# Reading the interface of a minibinder for a DUF222 protein

The starting design is a 68-residue minibinder that lays two helices across loops and strands of its target, a DUF222 domain-containing protein from Microbacteriaceae.

Target sequence: MTDLSDVVARAIVAAAEIDAREELGVHDHLALIAASARAEGEIRALLQRSVAAARAGGASWALIGSELGMTRQAAQQRFGALDKPSAADDDERWISPVTAFDEMAELALAGRAGWHTVEAGMLAHRVVRTDTQWEHRRILWRASVASETEDGWQIGCRAFPWIYLVRDTGIPVGDEHPVIGQGASSGR

Starting binder: DAEEEIDRLLAFAEENHEETKAYIEEEAPDPKERDEFIKRAREQHRRRQRALRRAKRLVRRLRRRRRR

A model of the two together, with the target as the first chain:
Amino acid sequence: MTDLSDVVARAIVAAAEIDAREELGVHDHLALIAASARAEGEIRALLQRSVAAARAGGASWALIGSELGMTRQAAQQRFGALDKPSAADDDERWISPVTAFDEMAELALAGRAGWHTVEAGMLAHRVVRTDTQWEHRRILWRASVASETEDGWQIGCRAFPWIYLVRDTGIPVGDEHPVIGQGASSGR
Amino acid sequence: DAEEEIDRLLAFAEENHEETKAYIEEEAPDPKERDEFIKRAREQHRRRQRALRRAKRLVRRLRRRRRR
């Protein structure tokens, strides 16, 4: 049992500095919007720090997603930037668990952050990081892949029944502008 | 909890096996290759299940020893 919603509401009202002596006007509603936006930012920052701490303590993205009521891909997409490498020994890690359905989406997300697969394990991929973004493809096992390794594609790894192909795009990590929403079109 | 995480991995392995079968059935170039790939995938799935169950037994043994 918790009264968290009451605590948050009281904090927002206090931060908006609403004067109960007077009727609420446009300024009061704008103040509530601003205070609510700040509170959302603070709660998001706290959640991000909590996820980062759980990752540092060894929690998988699957476990974090379970706690948040979302898939592991959603959790990693939303919070994956918190896995900050700090040294050269942080240029390698495992993405797990993944299944045939979701592994390519997980690799695509990791690729935009500079990772590419070099090994497939049990429900997992070992990935290494570079300064550029990587693309991933998966093809069914076959004897020859010569036609599939053109235009910069190379074999990242093989794990029956799949052959995983990777391509260095040359685009620096962080250079791509994300789509922010429907109203965010611009001449950027 | 390690044991709980292994249980989740067992569930993921089941899901992965069904998904892999479905992709092979859709993408294999002919029925002969499809059947061979499915046979190999079943064997791979059984090996994964055995490995995870063995890991679960080990985790259970280690938890008991720590409580002593």

On the binder's first helix, Leu9, Phe12 and Asn16 follow the target loop around Pro97 and Thr99. Glu19 hydrogen-bonds to target Thr99 and the backbone of Ala100 and Phe101, while Tyr23 rests against target Ala100 and Trp162. On the second helix, Phe37, Arg40 and Gln44 gather around target Phe160, and Arg48 and Leu52 meet target Met122.

All structures and binding effects here are computed predictions, not laboratory measurements. Each candidate mutates the current lead, the best binder so far.

## Isoleucine 24 to phenylalanine, glutamine 44 to tryptophan

How does this candidate compare with the starting design in affinity? It is predicted to fall far short.

Ile24 originally touches target Pro161, and Gln44 hydrogen-bonds to the backbone of target Phe160. Bulky rings may crowd these sites, but the candidate cannot be placed reliably, so the cause is uncertain.

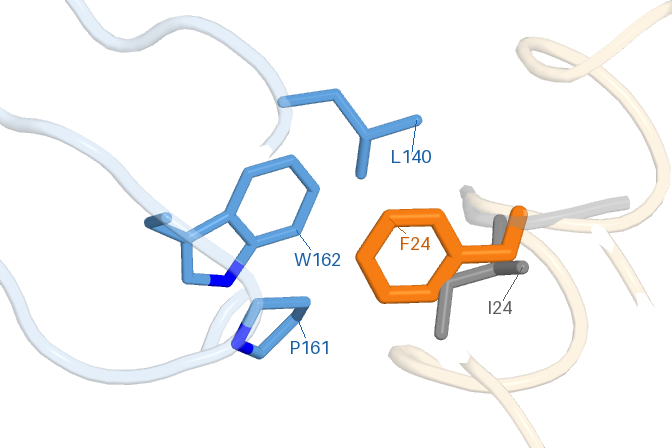
Isoleucine 24 (gray) to phenylalanine (orange), overlaid on the earlier pose, with target Leu140, Pro161 and Trp162 (blue). Dashes in these pictures mark polar contacts in a single prediction; the text counts only contacts that most of the models share.

## Phenylalanine 37 to tyrosine, arginine 40 to methionine

Is binding lost with Tyr37 and Met40? Yes, predicted binding declines sharply.

Phe37 lies against target Leu140, Trp141 and Phe160. Tyrosine trades the Trp141 packing for a backbone hydrogen bond, Met40 keeps arginine's contact with target Phe160, and the binder moves. A hydroxyl may suit this hydrophobic patch poorly, though neither mutation is tested alone.

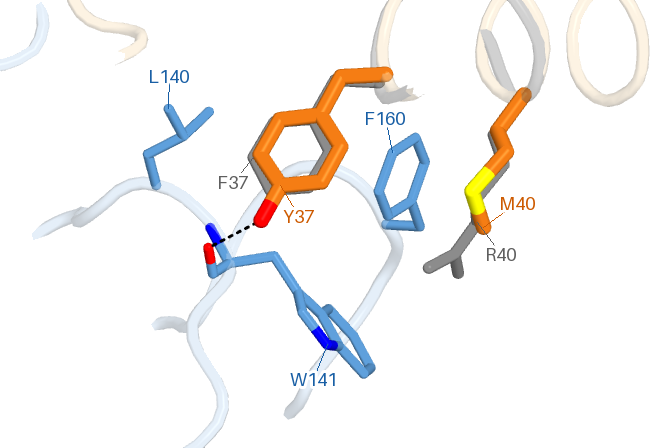
Phenylalanine 37 to tyrosine and arginine 40 to methionine, with target Leu140, Trp141 and Phe160.

## Tyrosine 23 to lysine, phenylalanine 37 to histidine

Would this candidate bind better or worse than the current lead? Far worse, by prediction.

No dependable bound arrangement emerges. The original rings cover hydrophobic surface, including target Trp162 and Leu140, for which charged lysine and polar histidine are probably poor partners.

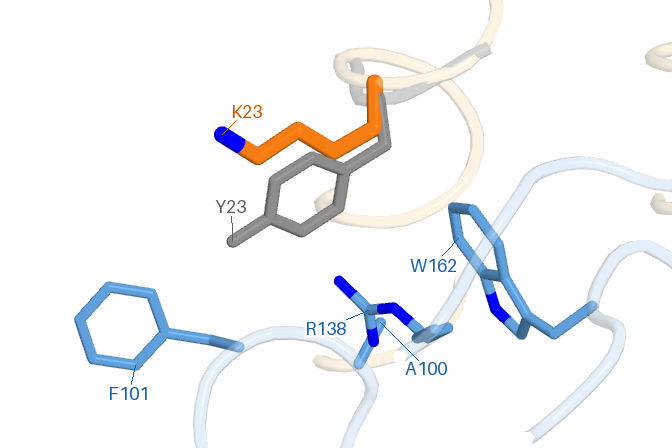
Tyrosine 23 to lysine, overlaid on the earlier pose beside target Ala100 and Trp162.

## Asparagine 16 to serine, tyrosine 23 to leucine

Is binding preserved with Ser16 and Leu23? It is predicted to be preserved and improved, and both mutations carry forward.

Ser16 keeps asparagine's contact with target Thr99 and its hydrogen bond to the Ala100 backbone, but releases Leu123. Leu23 retains target Ala100 and Trp162 and adds Phe101. Branched leucine may fit between these aromatic rings better than tyrosine, although serine could also contribute.

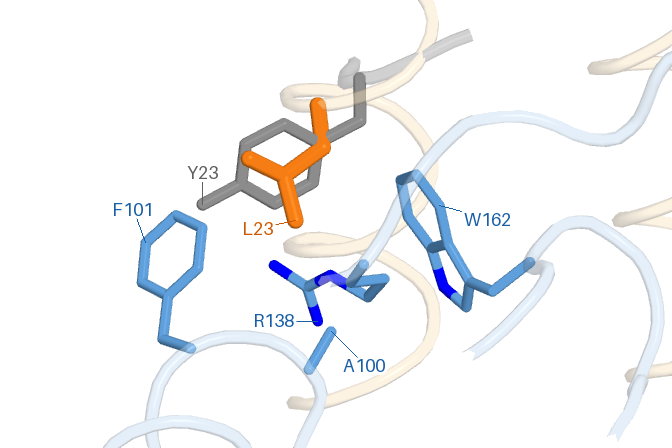
Tyrosine 23 to leucine, with target Ala100, Phe101 and Trp162.

## Phenylalanine 12 to isoleucine, glutamate 19 to tyrosine

In terms of binding, is this candidate an improvement or a regression? A large predicted regression.

Whereas Phe12 covers target Pro97 and Thr99, Ile12 only grazes Thr99 and Leu123. Tyr19 touches target Ala100 and Phe101 without glutamate's hydrogen bonds, and Leu23 leaves those same residues as the binder moves. Together, the mutations appear to loosen the first helix's hold.

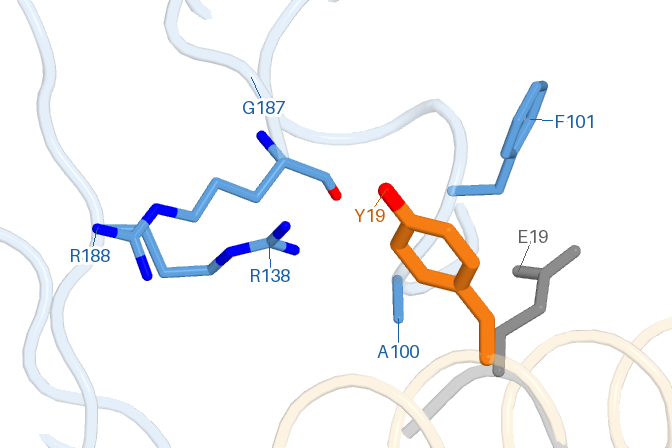
Glutamate 19 to tyrosine, with target Ala100, Phe101 and Arg138.

## Leucine 9 to phenylalanine, phenylalanine 37 to tryptophan

How does this candidate's affinity compare with the current lead's? It is predicted to fall short.

Phe9 settles against target Pro97, which Leu9 only brushes in the lead, and Phe12 gains target Leu63. However, Trp37 loses target Trp141, and Leu23 loses target Ala100. Larger rings seem to add peripheral contact at the expense of central fit.

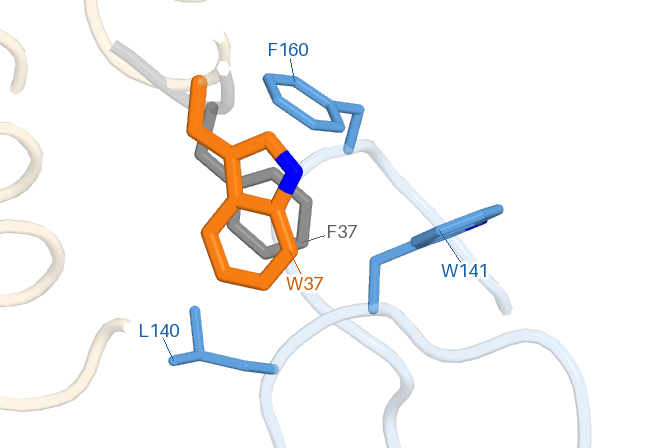
Phenylalanine 37 to tryptophan, with target Leu140, Trp141 and Phe160.

## Arginine 40 to glutamate, glutamine 44 to glutamate

Is binding lost with these glutamates? No, predicted binding is about the same, and the lead stays unchanged.

Glu40 still touches target Phe160, Glu44 gives up the hydrogen bond to that residue's backbone, and Phe37 gains target Pro161. Neither that bond nor the positive charge at position 40 appears essential.

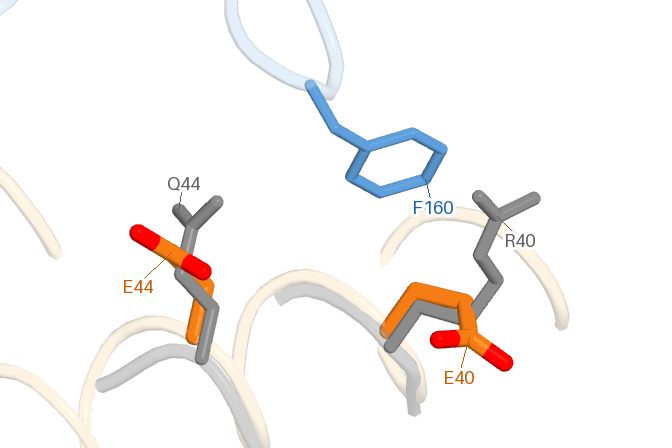
Arginine 40 and glutamine 44, each changed to glutamate, with target Phe160.

## Glutamate 19 to leucine, glutamate 27 to tryptophan

Would the candidate with Leu19 and Trp27 bind the target better or worse than the current lead? Much worse, the prediction says.

Leucine's side chain cannot reproduce Glu19's hydrogen bonds to the target loop, and tryptophan adds bulk where Glu27 meets target Leu140. Either could matter, but there is no trustworthy pose to inspect.

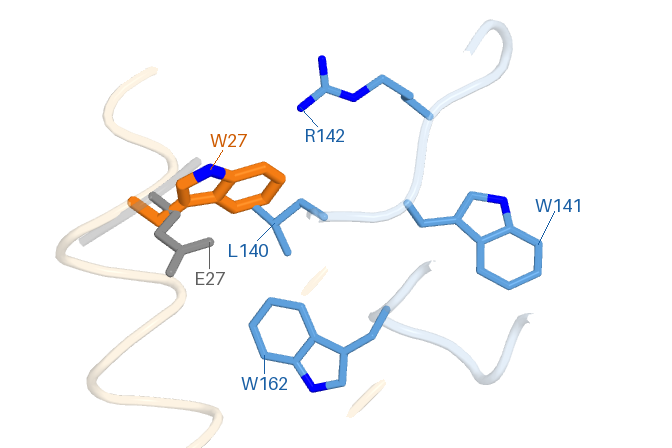
Glutamate 27 to tryptophan, overlaid on the earlier pose beside target Leu140, Trp141 and Trp162.

## Leucine 23 to alanine, phenylalanine 37 to leucine

Is binding preserved with Ala23 and Leu37? No, predicted binding is greatly reduced.

Both positions stay nonpolar but shrink, perhaps too much to cover the target surfaces around Trp162 and Phe160. The candidate's placement is too uncertain to confirm this.

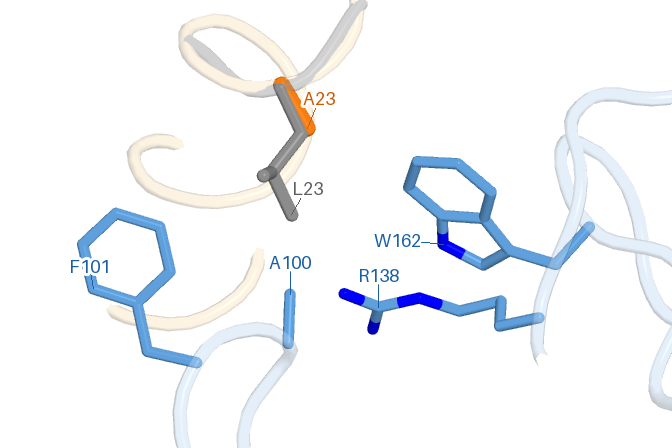
Leucine 23 to alanine, overlaid on the earlier pose beside target Ala100, Phe101 and Trp162.

## Glutamate 36 to tryptophan, arginine 40 to glycine

Is this candidate an improvement or a regression in binding? A predicted improvement, so Trp36 and Gly40 join the current lead.

Glu36 has no lasting target contact, whereas Trp36 lies against target Phe160, which Gly40 now only skims. Phe37 gains target Pro161, and Gln44 loses its backbone hydrogen bond. Removing arginine may make room for tryptophan's broad ring, but their contributions cannot be separated.

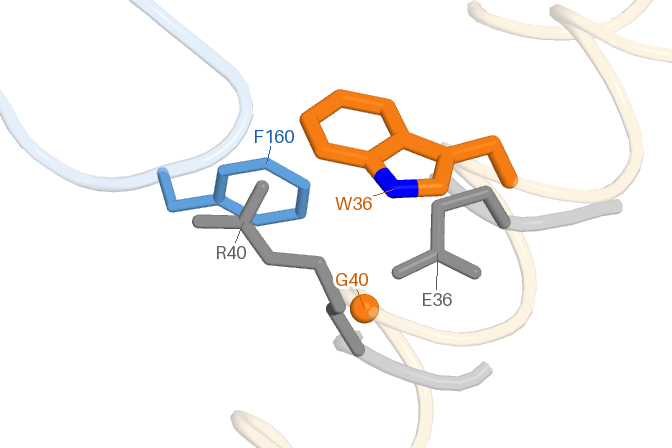
Glutamate 36 to tryptophan and arginine 40 to glycine, with target Phe160.

## Alanine 41 to serine, leucine 52 to alanine

How does affinity with Ser41 and Ala52 compare with the current lead's? It is computed to be lower.

Ser41, like alanine, makes only glancing contact near target Phe160, while Ala52 no longer reaches target Met122. The binder repositions, breaking Arg8's salt bridge to target Glu67 and moving Phe12 from target Ala62 to Leu123. Leucine's nonpolar reach may help steady the second helix.

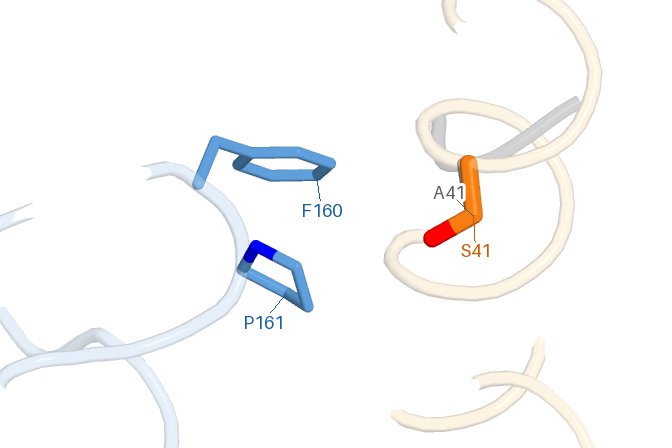
Alanine 41 to serine, with target Phe160 and Pro161.

## Leucine 23 to tyrosine, glutamine 44 to lysine

Is binding lost with Tyr23 and Lys44? Yes, modelled binding declines.

Restoring tyrosine forfeits contact with target Phe101, and the binder sits differently. Lys44 hydrogen-bonds to the backbone of target Phe160, a residue Gln44 simply touches. The result supports a preference for leucine at position 23 without isolating it.

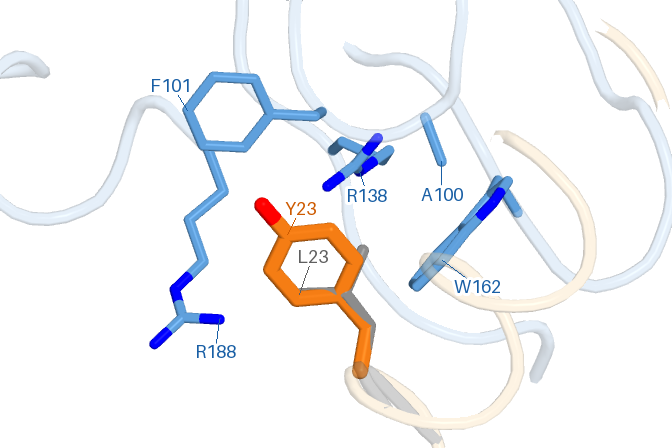
Leucine 23 to tyrosine, with target Ala100, Phe101 and Trp162.

## Phenylalanine 12 to leucine, arginine 61 to alanine

Would this candidate bind better or worse? Neither: it is predicted to match the current lead, which is retained.

Leu12 keeps target Pro97 and Thr99 but not Ala62, and binder position 61 stays outside the interface. The binder shifts and Arg8's salt bridge to target Glu67 disappears, suggesting these edge contacts are dispensable.

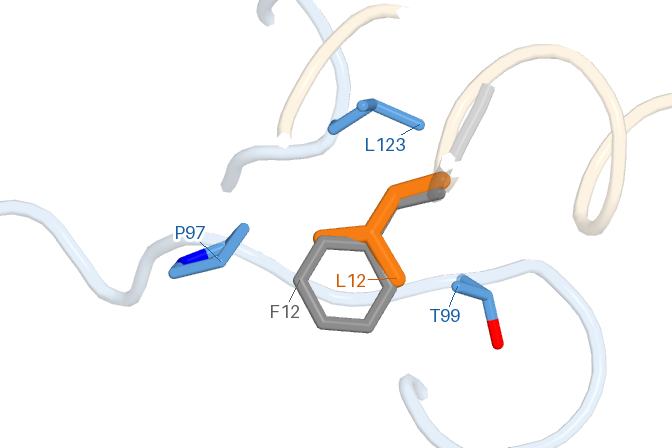
Phenylalanine 12 to leucine, with target Pro97, Thr99 and Leu123.

## Glutamate 19 to leucine, alanine 41 to leucine

Is binding preserved with these leucines? No, it is expected to drop steeply.

Leu19 touches target Ala100 and Phe101 but lacks glutamate's hydrogen bonds, while the larger Leu41 reaches target Pro161. In the altered pose, Thr20 gains target Trp162, but Leu23 loses target Ala100. Nonpolar contact probably cannot replace a carboxylate that satisfies backbone amides, though Leu41 may also displace the binder.

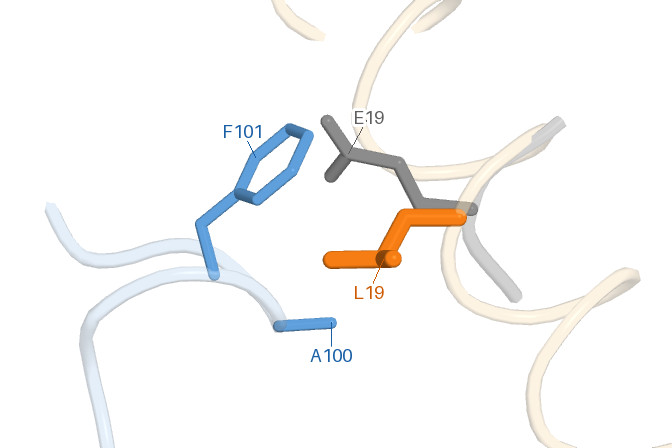
Glutamate 19 to leucine, with target Ala100 and Phe101.

## Aspartate 30 to serine, arginine 61 to alanine

For binding, is this candidate an improvement or a regression? Neither: it is predicted to perform on par, and is not carried forward.

Binder position 30, in the connecting loop, and position 61 have no sustained target contact before or after, which plausibly explains the tolerance.

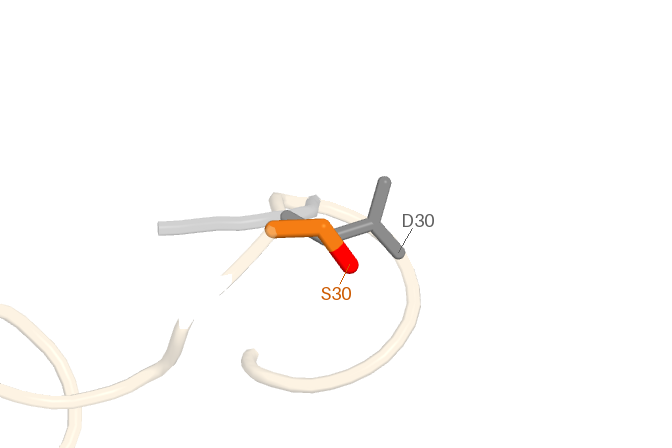
Aspartate 30 to serine, with no target residue near enough to draw.

## Leucine 23 to glutamate, tryptophan 36 to histidine

How does this candidate compare with the current lead in affinity? Its predicted affinity falls far short.

Glu23 keeps target Phe101 and Trp162 but loses Ala100, and His36 hardly reaches target Phe160. Placing a charge among aromatic rings and shrinking the ring at position 36 could both be costly.

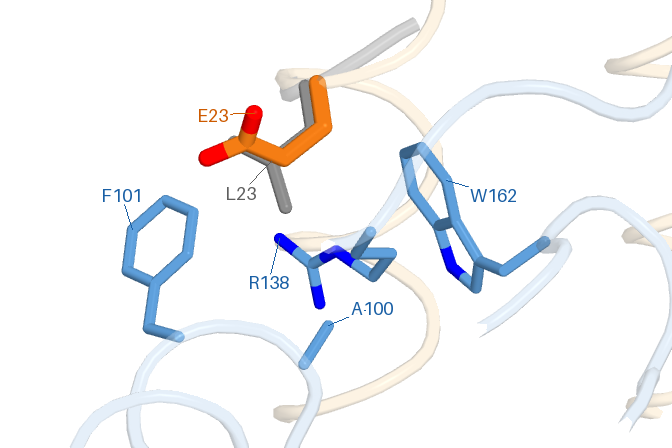
Leucine 23 to glutamate, with target Ala100, Phe101 and Trp162.

## Tryptophan 36 to isoleucine, arginine 48 to phenylalanine

Is binding lost with Ile36 and Phe48? Yes, computed binding weakens.

Phe48 preserves arginine's contact with target Met122, but Ile36 only brushes target Phe160, and Phe37 loses target Pro161. Position 36 seems to need tryptophan's reach as well as hydrophobicity.

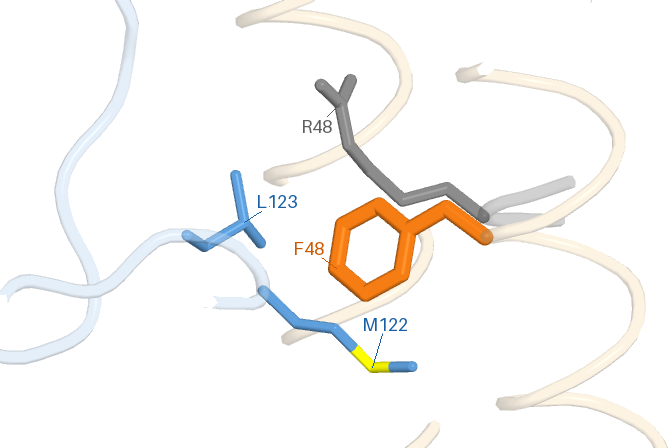
Arginine 48 to phenylalanine, with target Met122 and Leu123.

## Leucine 23 to arginine, glutamate 27 to glutamine

Would this candidate bind better or worse than the current lead? It is expected to bind far worse.

Of leucine's target partners, Arg23 retains only Trp162, while position 27 switches from target Trp162 to Leu140. As the binder moves, Glu19 loses its hydrogen bond to target Thr99, and contacts with target Ala62 and Glu67 vanish. Position 23 appears to disfavor either charge.

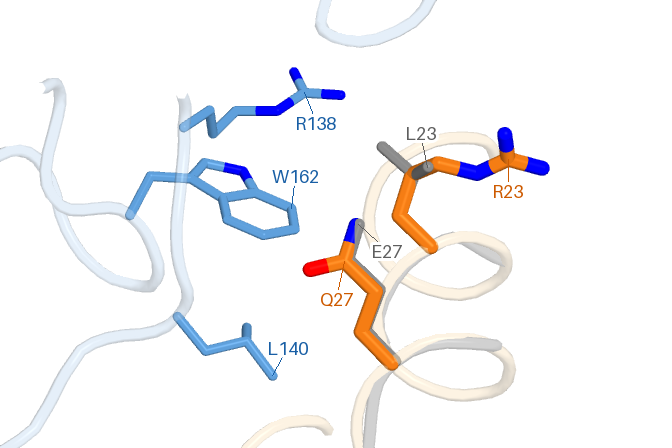
Leucine 23 to arginine and glutamate 27 to glutamine, with target Arg138, Leu140 and Trp162.

## The resulting design

The best design overall combines asparagine 16 to serine, tyrosine 23 to leucine, glutamate 36 to tryptophan and arginine 40 to glycine. It is predicted to bind better than the start, with a confidently modelled interface.

Final binder: DAEEEIDRLLAFAEESHEETKALIEEEAPDPKERDWFIKGAREQHRRRQRALRRAKRLVRRLRRRRRR

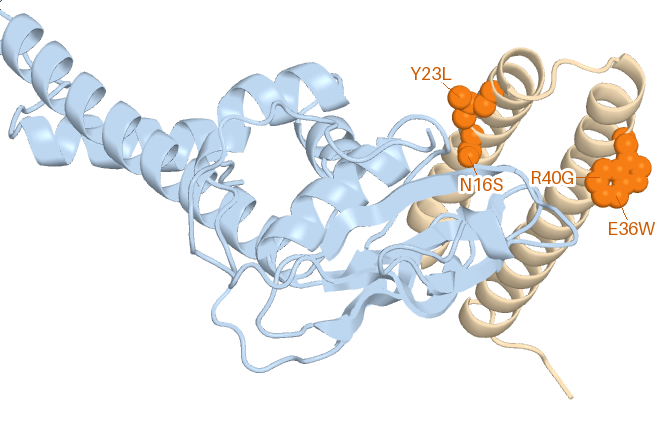
The final complex, with the target pale blue, the binder pale orange and the mutated side chains as orange spheres.

## What this target wants from a binder

Because mutations come in pairs, single-position preferences are inferences. On the first helix, the predictions favor Ser16 and especially Glu19 as hydrogen-bonding partners for the target's Thr99 to Phe101 loop. They favor leucine at position 23, fitted against target Ala100, Phe101 and Trp162, and accept phenylalanine or leucine at position 12. Thr20 and Ile24 cover target Pro161.

On the second helix, they favor aromatic coverage of target Phe160 by Trp36 and Phe37, with glycine nearby at position 40, and keeping Leu52 against target Met122. A hydrogen bond from position 44 appears optional.

The predictions argue against replacing Glu19 with a hydrophobic residue, putting a charged, tiny or bulky side chain at position 23, substituting Phe37, or shrinking Trp36. They favor polar partners for the target loop's backbone and well-sized hydrophobic side chains against its aromatic rings.